A nanobody against a phage protein from Archaeoglobales

The target is a phage protein from Archaeoglobales, possibly a single domain of it.

Target sequence: MSFEKILENKGTLVNLIQISKVDNQGYLEVQETVVQAKMIILPLKSEERQFWQEIGISKAEMKAYTDVDLKTGWQVEVDGKRYTIRAYENYGTYKKAILEAME

The binder is a nanobody, numbered straight along the chain shown.

Starting nanobody: QVQLVESGGGLVQAGGSLRLSCAASESIASLNFIGWFRQAPGPEREFVATIDGNGGDTYYRNSVKGRFTISRDNAKNTVYLQMNNMKPEDTAVYYCAAIKFLDFSGGIRKYYWGQGTQVTVSS

In silico complex, binder last:
């Protein structure tokens, strides 16, 4: 079974908030683009959370699996809750990400 | 077995700067993280800064953000810690650490440590 099929069957639809900074007449402005993406989102295990906290990602809560492009600093919104992508790794057909709660 | 060799420690006046180097026996890209921890007199080693071996993202302890910069030279298998505006509380033995994950999310991981280099900041 391909990752695409697993994601279709088990993934959750989320808002991916793509964030960039643009120069607007001498002022640095944050620009957000919201796209829908499908992700499998799971809680971090205790040992996993401990590592990310050790390196300063104090509210690391979730890991995510997806096939869309990711960037650190972008955000994921699911069920009214926002997370910041703090790390990701590309495994070819899919990516894994570490999500930190925003509040 | 990853071997790490630190250099660059020493005595510096408060407000001064010091640059640490850590040479690794493997490619930095083969490591999940490589960076610096420190231990002052007292029981606990604390995180200072690390860089992702693959993506190059950097992570800092809050008390050093804006003062310390971690960087890497992949051709030399070396990471650097530039420490500016140093304070007496930065006094510690600084350890280079390489981290290999046995899983993606860091639940199972193996640390490799250098022998440490003393940094002393005088007031």
């Amino acid at each position: 079974m391909s990752f695409e099929k697993i994601l279709e069957n088990k993934g959750t639809l989320v808002n991916l908030i793509q964030i960039s900074k643009v120069d607007n007449q001498g002022y640095l402005e944050v620009q957000e683009t919201v796209v829908q993406a499908k992700m499998i989102i799971l809680p971090l295990k205790s040992e996993e959370r401990q590592f990310w906290q050790e390196i300063g990602i104090s509210k690391a809560e979730m890991k995510a699996y997806t096939d869309v492009d990711l960037k650190t600093g972008w955000q994921v919104e699911v069920d009214g809750k926002r997370y910041t992508i703090r790390a990701y790794e590309n495994y070819g057909t899919y990516k894994k990400a570490i999500l930190e709660a925003m509040e | 077995q990853v071997q790490l060799v630190e250099s660059g420690g020493g005595l510096v006046q408060a407000g001064g700067s010091l640059r640490l180097s850590c040479a690794a026996s493997e490619s930095i890209a083969s490591l999940n993280f490589i960076g610096w921890f420190r231990q002052a007199p007292g029981p606990e080693r604390e995180f200072v800064a690390t860089i992702d071996g693959n993506g190059g993202d950097t992570y800092y302890r809050n008390s050093v953000k804006g003062r310390f910069t971690i960087s890497r030279d992949n051709a030399k298998n070396t990471v650097y810690l530039q420490m500016n505006n140093m304070k007496p509380e930065d006094t510690a033995v600084y350890y280079c650490a390489a981290i290999k994950f046995l899983d993606f999310s860091g639940g199972i991981r193996k640390y490799y440590w250098g022998q440490g280099t003393q940094v002393t900041v005088s007031s």

Every structure and every binding outcome described here is computed; none has been measured.

The first variant carries G107R/Y111R, and its grip on the target is predicted to be far looser than before. Both positions lie in CDR3, the nanobody's long third binding loop. In the starting nanobody, which is the first working design, Gly107 only grazes the target's Glu47 and Glu48, while Tyr111 hydrogen-bonds to the target's Glu54. With two arginines in place, the model finds no placement it can trust, so there are no new contacts to read. Charge alone would suit arginine to this acidic neighborhood, so it does not explain the result. The working design is unchanged.

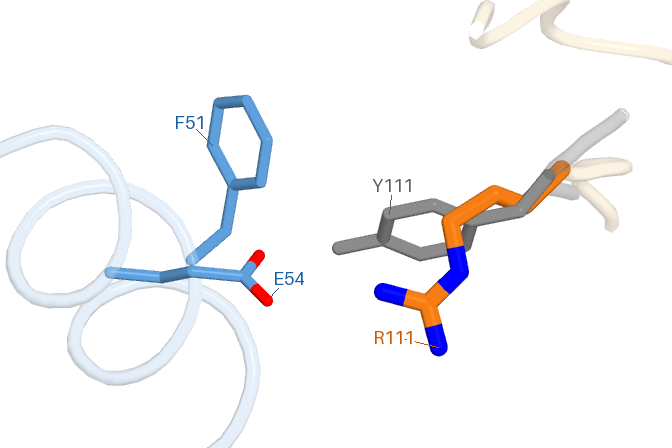
Close-up of Y111R laid onto the earlier design's pose, with the old side chain gray, the new one orange and the target's Phe51 and Glu54 blue. These views use one predicted model apiece and draw its polar contacts as dashes; a bond that most other predictions lack is treated as absent in the text.

Relative to the working design, F101Y/R109N is predicted to weaken the association with the target greatly. Both edits are in CDR3. Phe101 rests against the target's Phe51 and Trp52; Arg109 also touches Phe51, and its side chain hydrogen-bonds to the backbone of the target's Glu47. No reliable pose emerges for the variant. A plausible inference is that asparagine, shorter and uncharged, cannot do the work of arginine, but the tyrosine came with it and the blame cannot be divided. The working design stands.

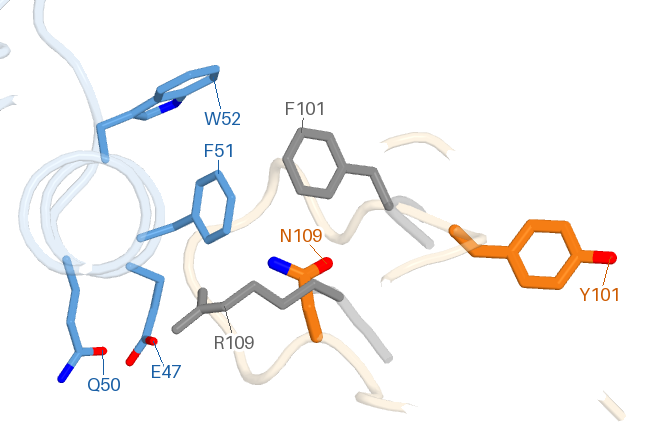
Close-up of F101Y and R109N laid onto the earlier design's pose, with the target's Glu47, Gln50, Phe51 and Trp52.

So, the F101Y/S105Y variant versus the working design: the variant is predicted to bind much weaker. Phe101 again starts against the target's Phe51 and Trp52. Nearby in CDR3, Ser105 sits against the target's Glu48, and its backbone hydrogen-bonds to Trp52. The variant's position on the target cannot be modelled with confidence. Tyrosine is far larger than serine, so crowding at position 105 is a reasonable suspicion, though F101Y may contribute as well. Neither edit is kept.

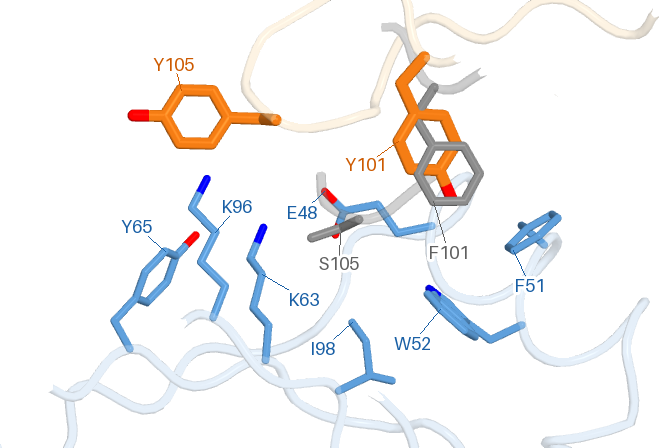
Close-up of F101Y and S105Y laid onto the earlier design's pose, among target residues including Glu48, Phe51, Trp52 and Lys96.

Looking at Y59L/S105Y, the predicted binding verdict is strongly unfavorable. Tyr59, in CDR2, lies against the target's Ile55 and Ile57, and its side chain hydrogen-bonds to the backbone of the target's Arg86. Ser105 has the contacts with Glu48 and Trp52 already described. Again the prediction offers no dependable complex. Leucine is greasy enough for the two isoleucines but cannot form the hydrogen bond, which may be part of the cost; the bulky Tyr105 may be another. The working design remains as it was.

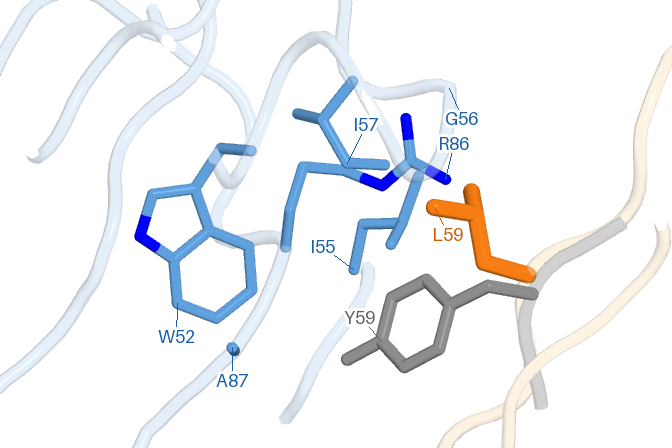
Close-up of Y59L laid onto the earlier design's pose, with target residues including Ile55, Ile57 and Arg86.

If the binder takes on F101R/Y111R, its engagement with the target is predicted to be severely impaired. The edits replace two CDR3 aromatics: Phe101, against the target's Phe51 and Trp52, and Tyr111, bonded to the target's Glu54. The modelled complex is too uncertain to show what the arginines touch. The likely loss is aromatic surface facing the target's own aromatics, which a charged side chain replaces poorly. Because the edits arrive as a pair, their separate costs are unknown. Both are dropped.

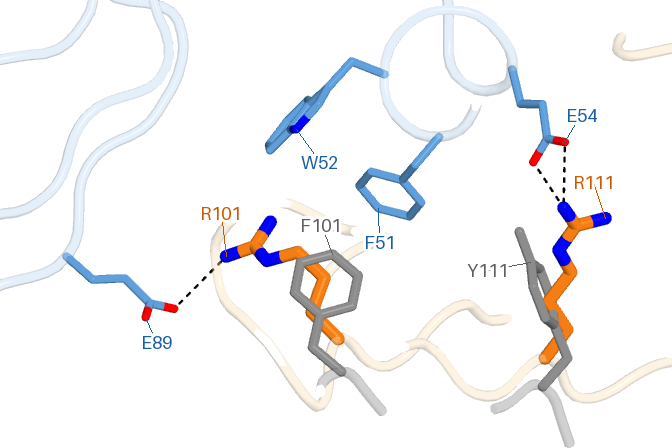
Close-up of F101R and Y111R, with the target's Phe51, Trp52, Glu54 and Glu89.

The T50F/D103H/R109W variant's grip on the target is predicted to be far looser than before. Thr50, in CDR2, touches the target's Ile55. Asp103, in CDR3, sits near the target's Glu48, a like charge that ought to repel it. Arg109 holds the backbone of Glu47 and lies on Phe51. D103H removes the repulsion, yet the variant has no credible pose. One possible reason is that tryptophan at 109 brings bulk but not arginine's charge; the phenylalanine at 50 is equally open to suspicion. The working design does not change.

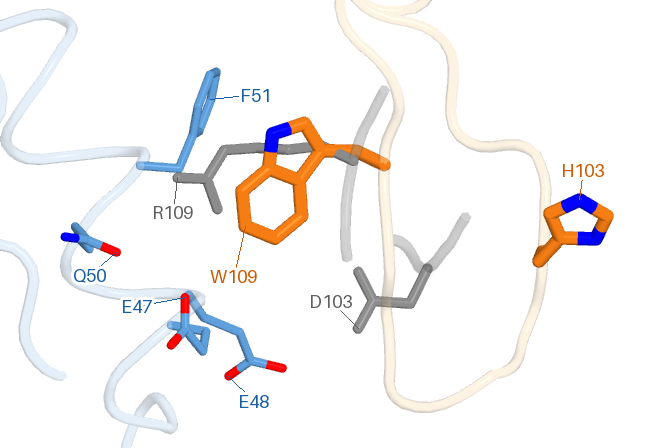
Close-up of D103H and R109W laid onto the earlier design's pose, with the target's Glu47, Glu48, Gln50 and Phe51.

Relative to the working design, I34M/R109A is predicted to weaken the association with the target. Ile34, in CDR1, makes no lasting contact with the target, whereas Arg109 has its hydrogen bond to the backbone of Glu47 and its contact with Phe51. The variant's pose is not trustworthy, so its new contacts are unknown. Alanine is too short and too inert to replace that hydrogen bond, which makes R109A the likelier source of the loss, though the pairing leaves this unproven. The edits are not carried forward.

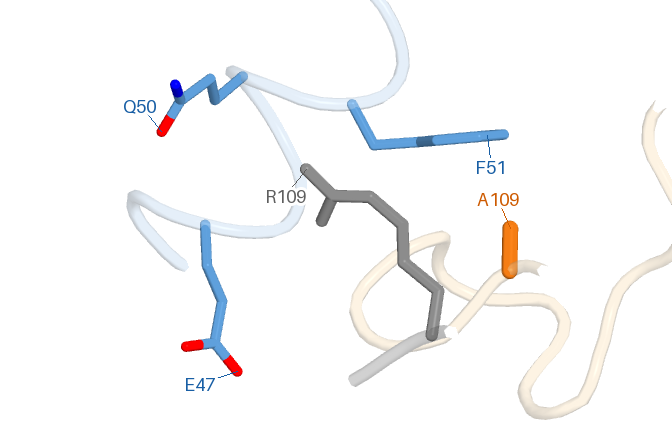
Close-up of R109A, with the target's Glu47, Gln50 and Phe51.

So, the N54Y/D57L/R109K variant versus the working design: the variant is predicted to bind weaker. In CDR2, Asn54 has no settled contact with the target and Asp57 merely brushes the target's Thr72. Arg109 is the one edited residue with a substantial role, on Glu47 and Phe51. The model cannot place this variant securely. Lysine keeps the positive charge of arginine, so if position 109 is responsible, charge by itself is not enough there. The working design is retained.

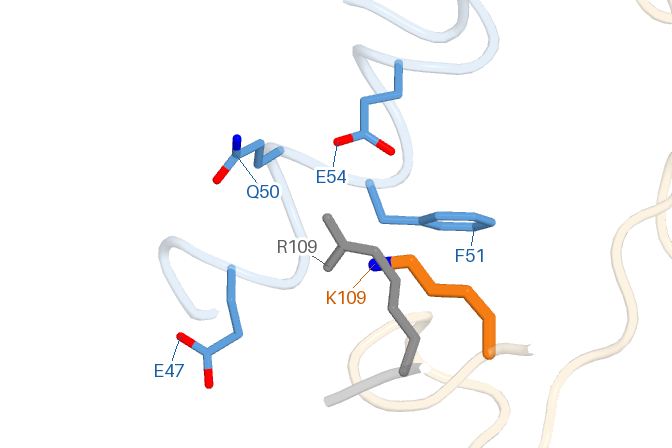
Close-up of R109K, with the target's Glu47, Gln50, Phe51 and Glu54.

Looking at N54K/G106R, the predicted binding verdict is favorable. Asn54 in CDR2 touches nothing steadily, and Gly106 in CDR3 comes only lightly near the target's Glu47, Glu48 and Phe51. Neither new side chain makes a steady contact either. Instead, the whole pose shifts. The binder's Phe33 moves from the target's Phe51 to Ile57, Phe47 reaches Gly56, and the side chain of Thr50 hydrogen-bonds to the backbone of Ile55. Phe37 loses Glu54, and Tyr59 loses Ile55. The contacts do not show why these edits would cause the shift. Both are kept, giving a new working design.

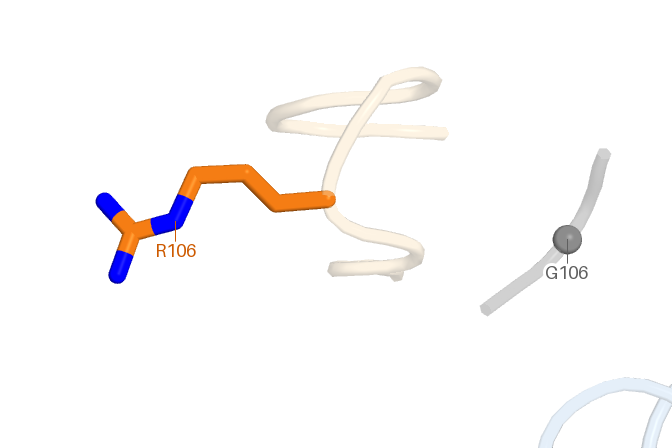
Close-up of G106R, with the old binder laid onto the new pose and no target residue near enough to be drawn.

If the binder takes on Y59R/F104W/S105L, its engagement with the target is predicted to be preserved, about equal to before. In the shifted pose, Tyr59 lies on the target's Gly56, Ile57 and Arg86. Arg59 keeps the first two but not Arg86, as like charges would suggest. Phe104, in CDR3, spans the target's Trp52, Ala87, Tyr88, Glu89, Lys96 and Ile98; Trp104 keeps all of these and adds Tyr91 and new hydrogen bonds. Leu105 retains the serine's contacts with Tyr91 and its backbone bonds to Tyr91 and Lys96. Gains and losses may simply offset each other. With no predicted advantage, the three edits are left out.

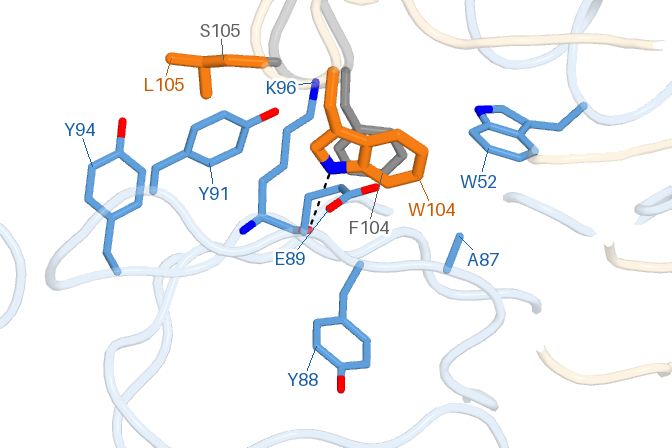
Close-up of F104W and S105L, with target residues including Trp52, Tyr88, Tyr91 and Lys96.

The Y59F/F104Y variant's grip on the target is predicted to be far looser than before. The edits remove a hydroxyl from Tyr59, which lies on the target's Gly56, Ile57 and Arg86, and add one to Phe104, in its broad contact running from Trp52 to Ile98. No firm pose results. The new polar group at 104 may sit badly against a largely nonpolar surface. The effect of Y59F is harder to read, since Tyr59 makes no hydrogen bond in this pose. The working design stays the same.

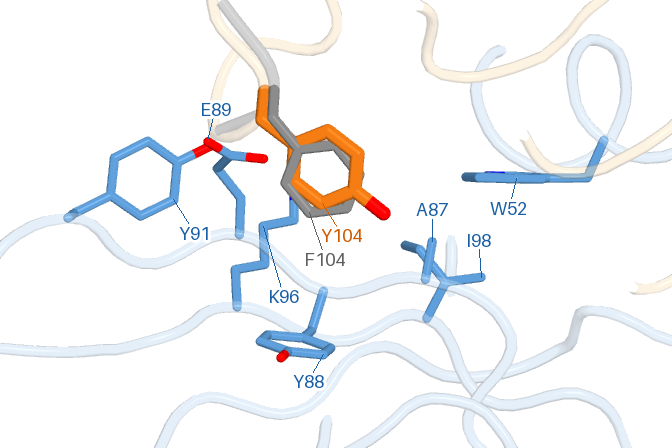
Close-up of F104Y, with target residues including Trp52, Tyr88, Lys96 and Ile98.

Relative to the working design, A29S/F104I/R109A is predicted to strengthen the association with the target. Residue 29, in CDR1, has no steady contact before or after. Ile104 gives up Trp52 but keeps Tyr88, Glu89, Lys96 and Ile98 and regains Ala87 and Ala97 as neighbors, while its backbone hydrogen-bonds to the target's Tyr91. In this pose Arg109 touches only Phe51, and Ala109 still does. Elsewhere, Asp103 forms a salt bridge with the target's Lys96, a pairing of opposite charges that probably helps. Which edit matters most is unresolved. All three join the working design.

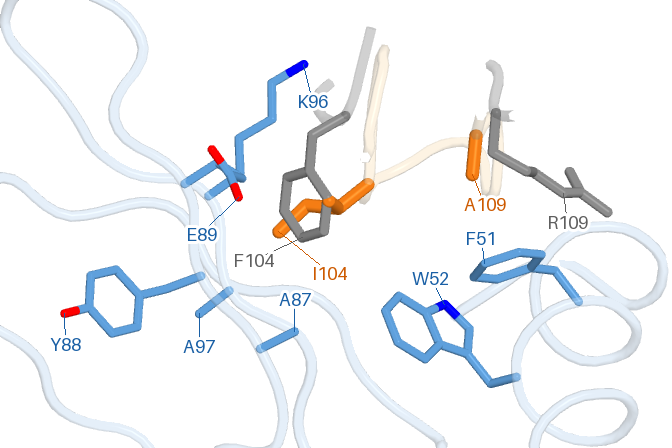
Close-up of F104I and R109A, with target residues including Phe51, Ala87, Glu89 and Lys96.

So, the T50Q/A109G/Y111W variant versus the working design: the variant is predicted to bind weaker. Thr50 gives up its hydrogen bond to the backbone of Ile55, and Gln50 bonds instead to Arg86 and touches Thr72. Gly109 scarcely meets the target's Phe51. Trp111 extends the tyrosine's contact with Phe51 to Trp52 and Ile55. Yet the pose shifts, and the binder's Phe47 loses Ile55 and Gly56 while Phe33 loses Trp52. The inference is that new contacts at 50 and 111 do not repay these nonpolar losses. The working design is kept.

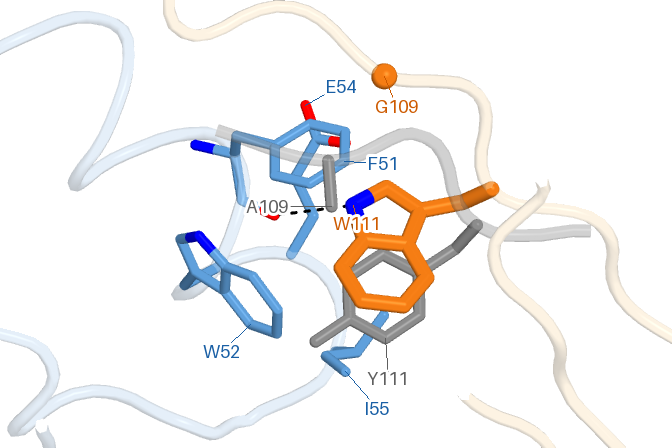
Close-up of A109G and Y111W, with the old binder laid onto the new pose and the target's Phe51, Trp52, Glu54 and Ile55.

Looking at D57F/D103W, the predicted binding verdict is strongly unfavorable. In the working design both aspartates form salt bridges with the target: Asp57 in CDR2 with Arg86, and Asp103 in CDR3 with Lys96. Phenylalanine and tryptophan are uncharged and can form neither, and the model no longer settles on a convincing complex. Losing two opposite-charge pairs is a sufficient, if unproven, explanation, but the variant does not show which pair counts for more. Both aspartates stay.

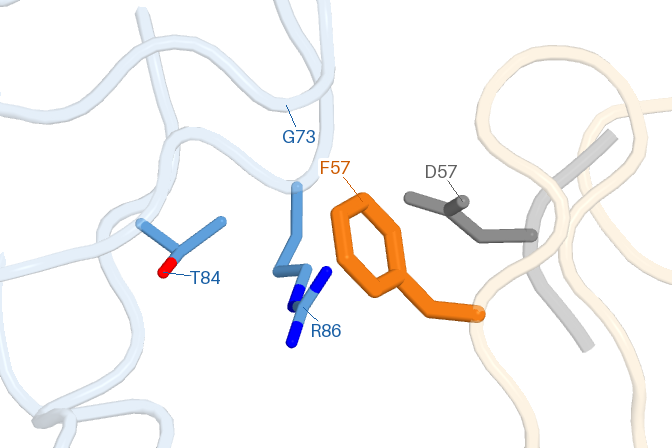
Close-up of D57F, with the target's Gly73, Thr84 and Arg86.

If the binder takes on L31I/K54N, its engagement with the target is predicted to be enhanced. The first edit exchanges one greasy CDR1 side chain for another of equal size; the second returns position 54 to its starting asparagine. Neither residue has a steady contact with the target, before or after. Around them, the binder's Ile99 gains the target's Ile55, and the backbone of Ile104 hydrogen-bonds to Trp52 instead of Tyr91. Asn32 loses its bond to Glu89, and Phe33 its contact with Trp52. This mixed exchange does not explain the gain. Both edits enter the working design.

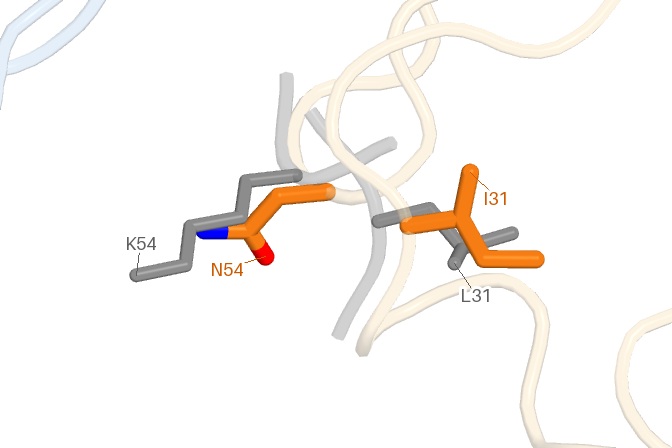
Close-up of L31I and K54N, with no target residue near enough to be drawn.

The I34M/D52A variant's grip on the target is predicted to be about as tight as before. Residue 34 has no steady contact in either form. Asp52, in CDR2, only skims the target's Thr72 and Arg86, and Ala52 touches neither steadily. Thr50 gains a contact with Ile55, while Ile104 loses Ala87. Removing a side chain that does little should cost little, which fits the result. The working design continues without these edits.

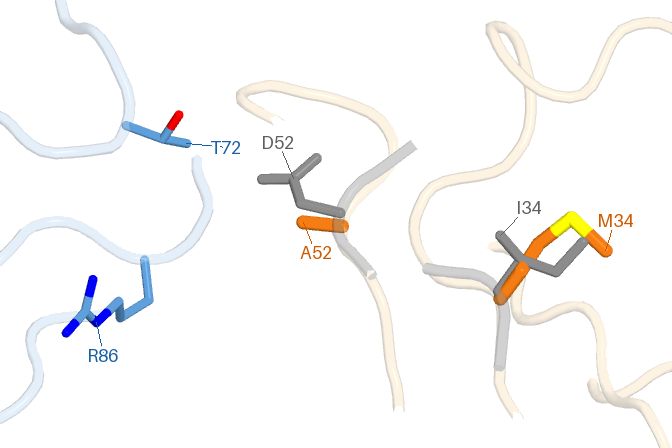
Close-up of I34M and D52A, with the target's Thr72 and Arg86.

Relative to the working design, D52K/Y111F is predicted to weaken the association with the target greatly. Asp52 again lies loosely near Thr72 and Arg86, and Tyr111 rests on the target's Phe51. The variant yields no pose worth interpreting. Lysine at 52 would place a positive charge near the target's positive Arg86, a likely source of trouble. Phenylalanine keeps the ring of tyrosine but loses its hydroxyl, and its share of the damage cannot be separated. Neither edit is adopted.

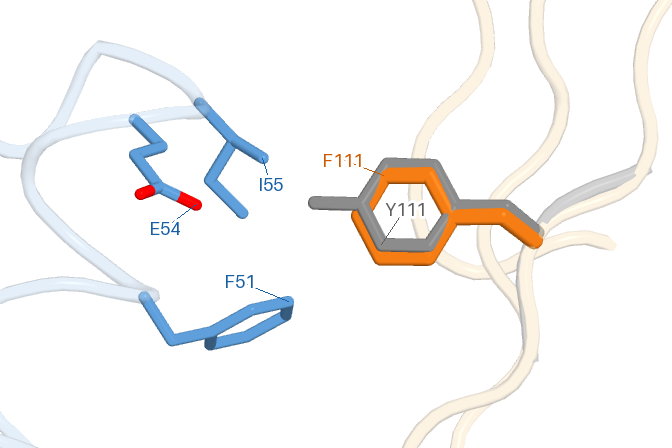
Close-up of Y111F laid onto the earlier design's pose, with the target's Phe51, Glu54 and Ile55.

So, the F33P/Y111N variant versus the working design: the variant is predicted to bind much weaker. Phe33, in CDR1, lies on the target's Ile55 and Ile57, and Tyr111 lies on Phe51. Both edits remove an aromatic ring, and the modelled placement loses its certainty. Proline and asparagine offer much less nonpolar surface to these greasy neighbors, which probably accounts for some of the loss, though not in known proportions. The working design stands unchanged.

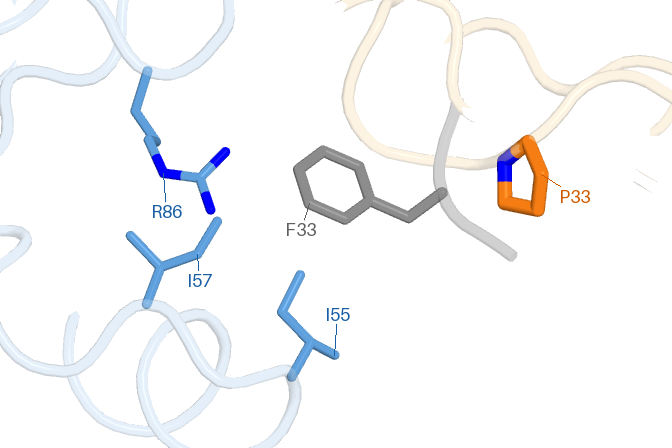
Close-up of F33P, with the target's Ile55, Ile57 and Arg86.

The best design overall is therefore the one reached with L31I/K54N. It differs from the starting nanobody by A29S, L31I, F104I, G106R and R109A, and it is predicted to bind far better.

Final nanobody: QVQLVESGGGLVQAGGSLRLSCAASESISSINFIGWFRQAPGPEREFVATIDGNGGDTYYRNSVKGRFTISRDNAKNTVYLQMNNMKPEDTAVYYCAAIKFLDISRGIAKYYWGQGTQVTVSS

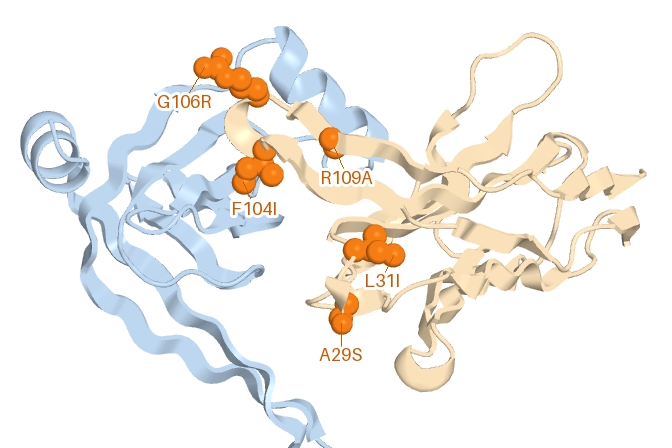
The whole final complex, with the target pale blue, the binder pale orange and the side chains that differ from the start shown as orange spheres.

What this target wants, as far as the predictions go, is a nonpolar core with a few well-placed charges around it. The core is the target's Phe51, Trp52, Ile55 and Ile57. The binder meets it with Phe33, Phe47, Ile99, Phe101 and Tyr111, and the predictions favor keeping large nonpolar or aromatic side chains there. Every variant altering 33, 101 or 111 is predicted to do worse, though always with other edits present. At 111 even tryptophan and phenylalanine come in losing combinations, so tyrosine is the safest choice.

Position 104 faces the target's strand residues from Ala87 to Glu89 and from Lys96 to Ile98. Isoleucine appears in the best design and tryptophan in a variant that holds level, while tyrosine appears in one that fails badly, so a nonpolar side chain looks preferable. Beside it, Asp103 pairs with the target's Lys96, and an acid is favored there. Asp57 can pair with Arg86 and is also best left alone. At 52, alanine is tolerated in its pairing, but lysine, near Arg86, is a poor bet.

Thr50 is worth keeping for its side-chain hydrogen bond to the backbone of Ile55. Position 59 is less clear: tyrosine serves well and arginine is tolerated in one combination, while leucine and phenylalanine occur only in failures. At 105, serine suits the final pose, leucine is tolerated in company, and tyrosine is best avoided.

Position 109 shows that advice depends on the pose. Replacing its arginine accompanies losses while that side chain holds the backbone of Glu47, but alanine is accepted once the pose has shifted and only Phe51 remains in reach. Finally, edits at 29, 31, 54 and 106 accompany predicted gains without touching the target steadily. The contacts do not say why, so they are better treated as observations than as rules.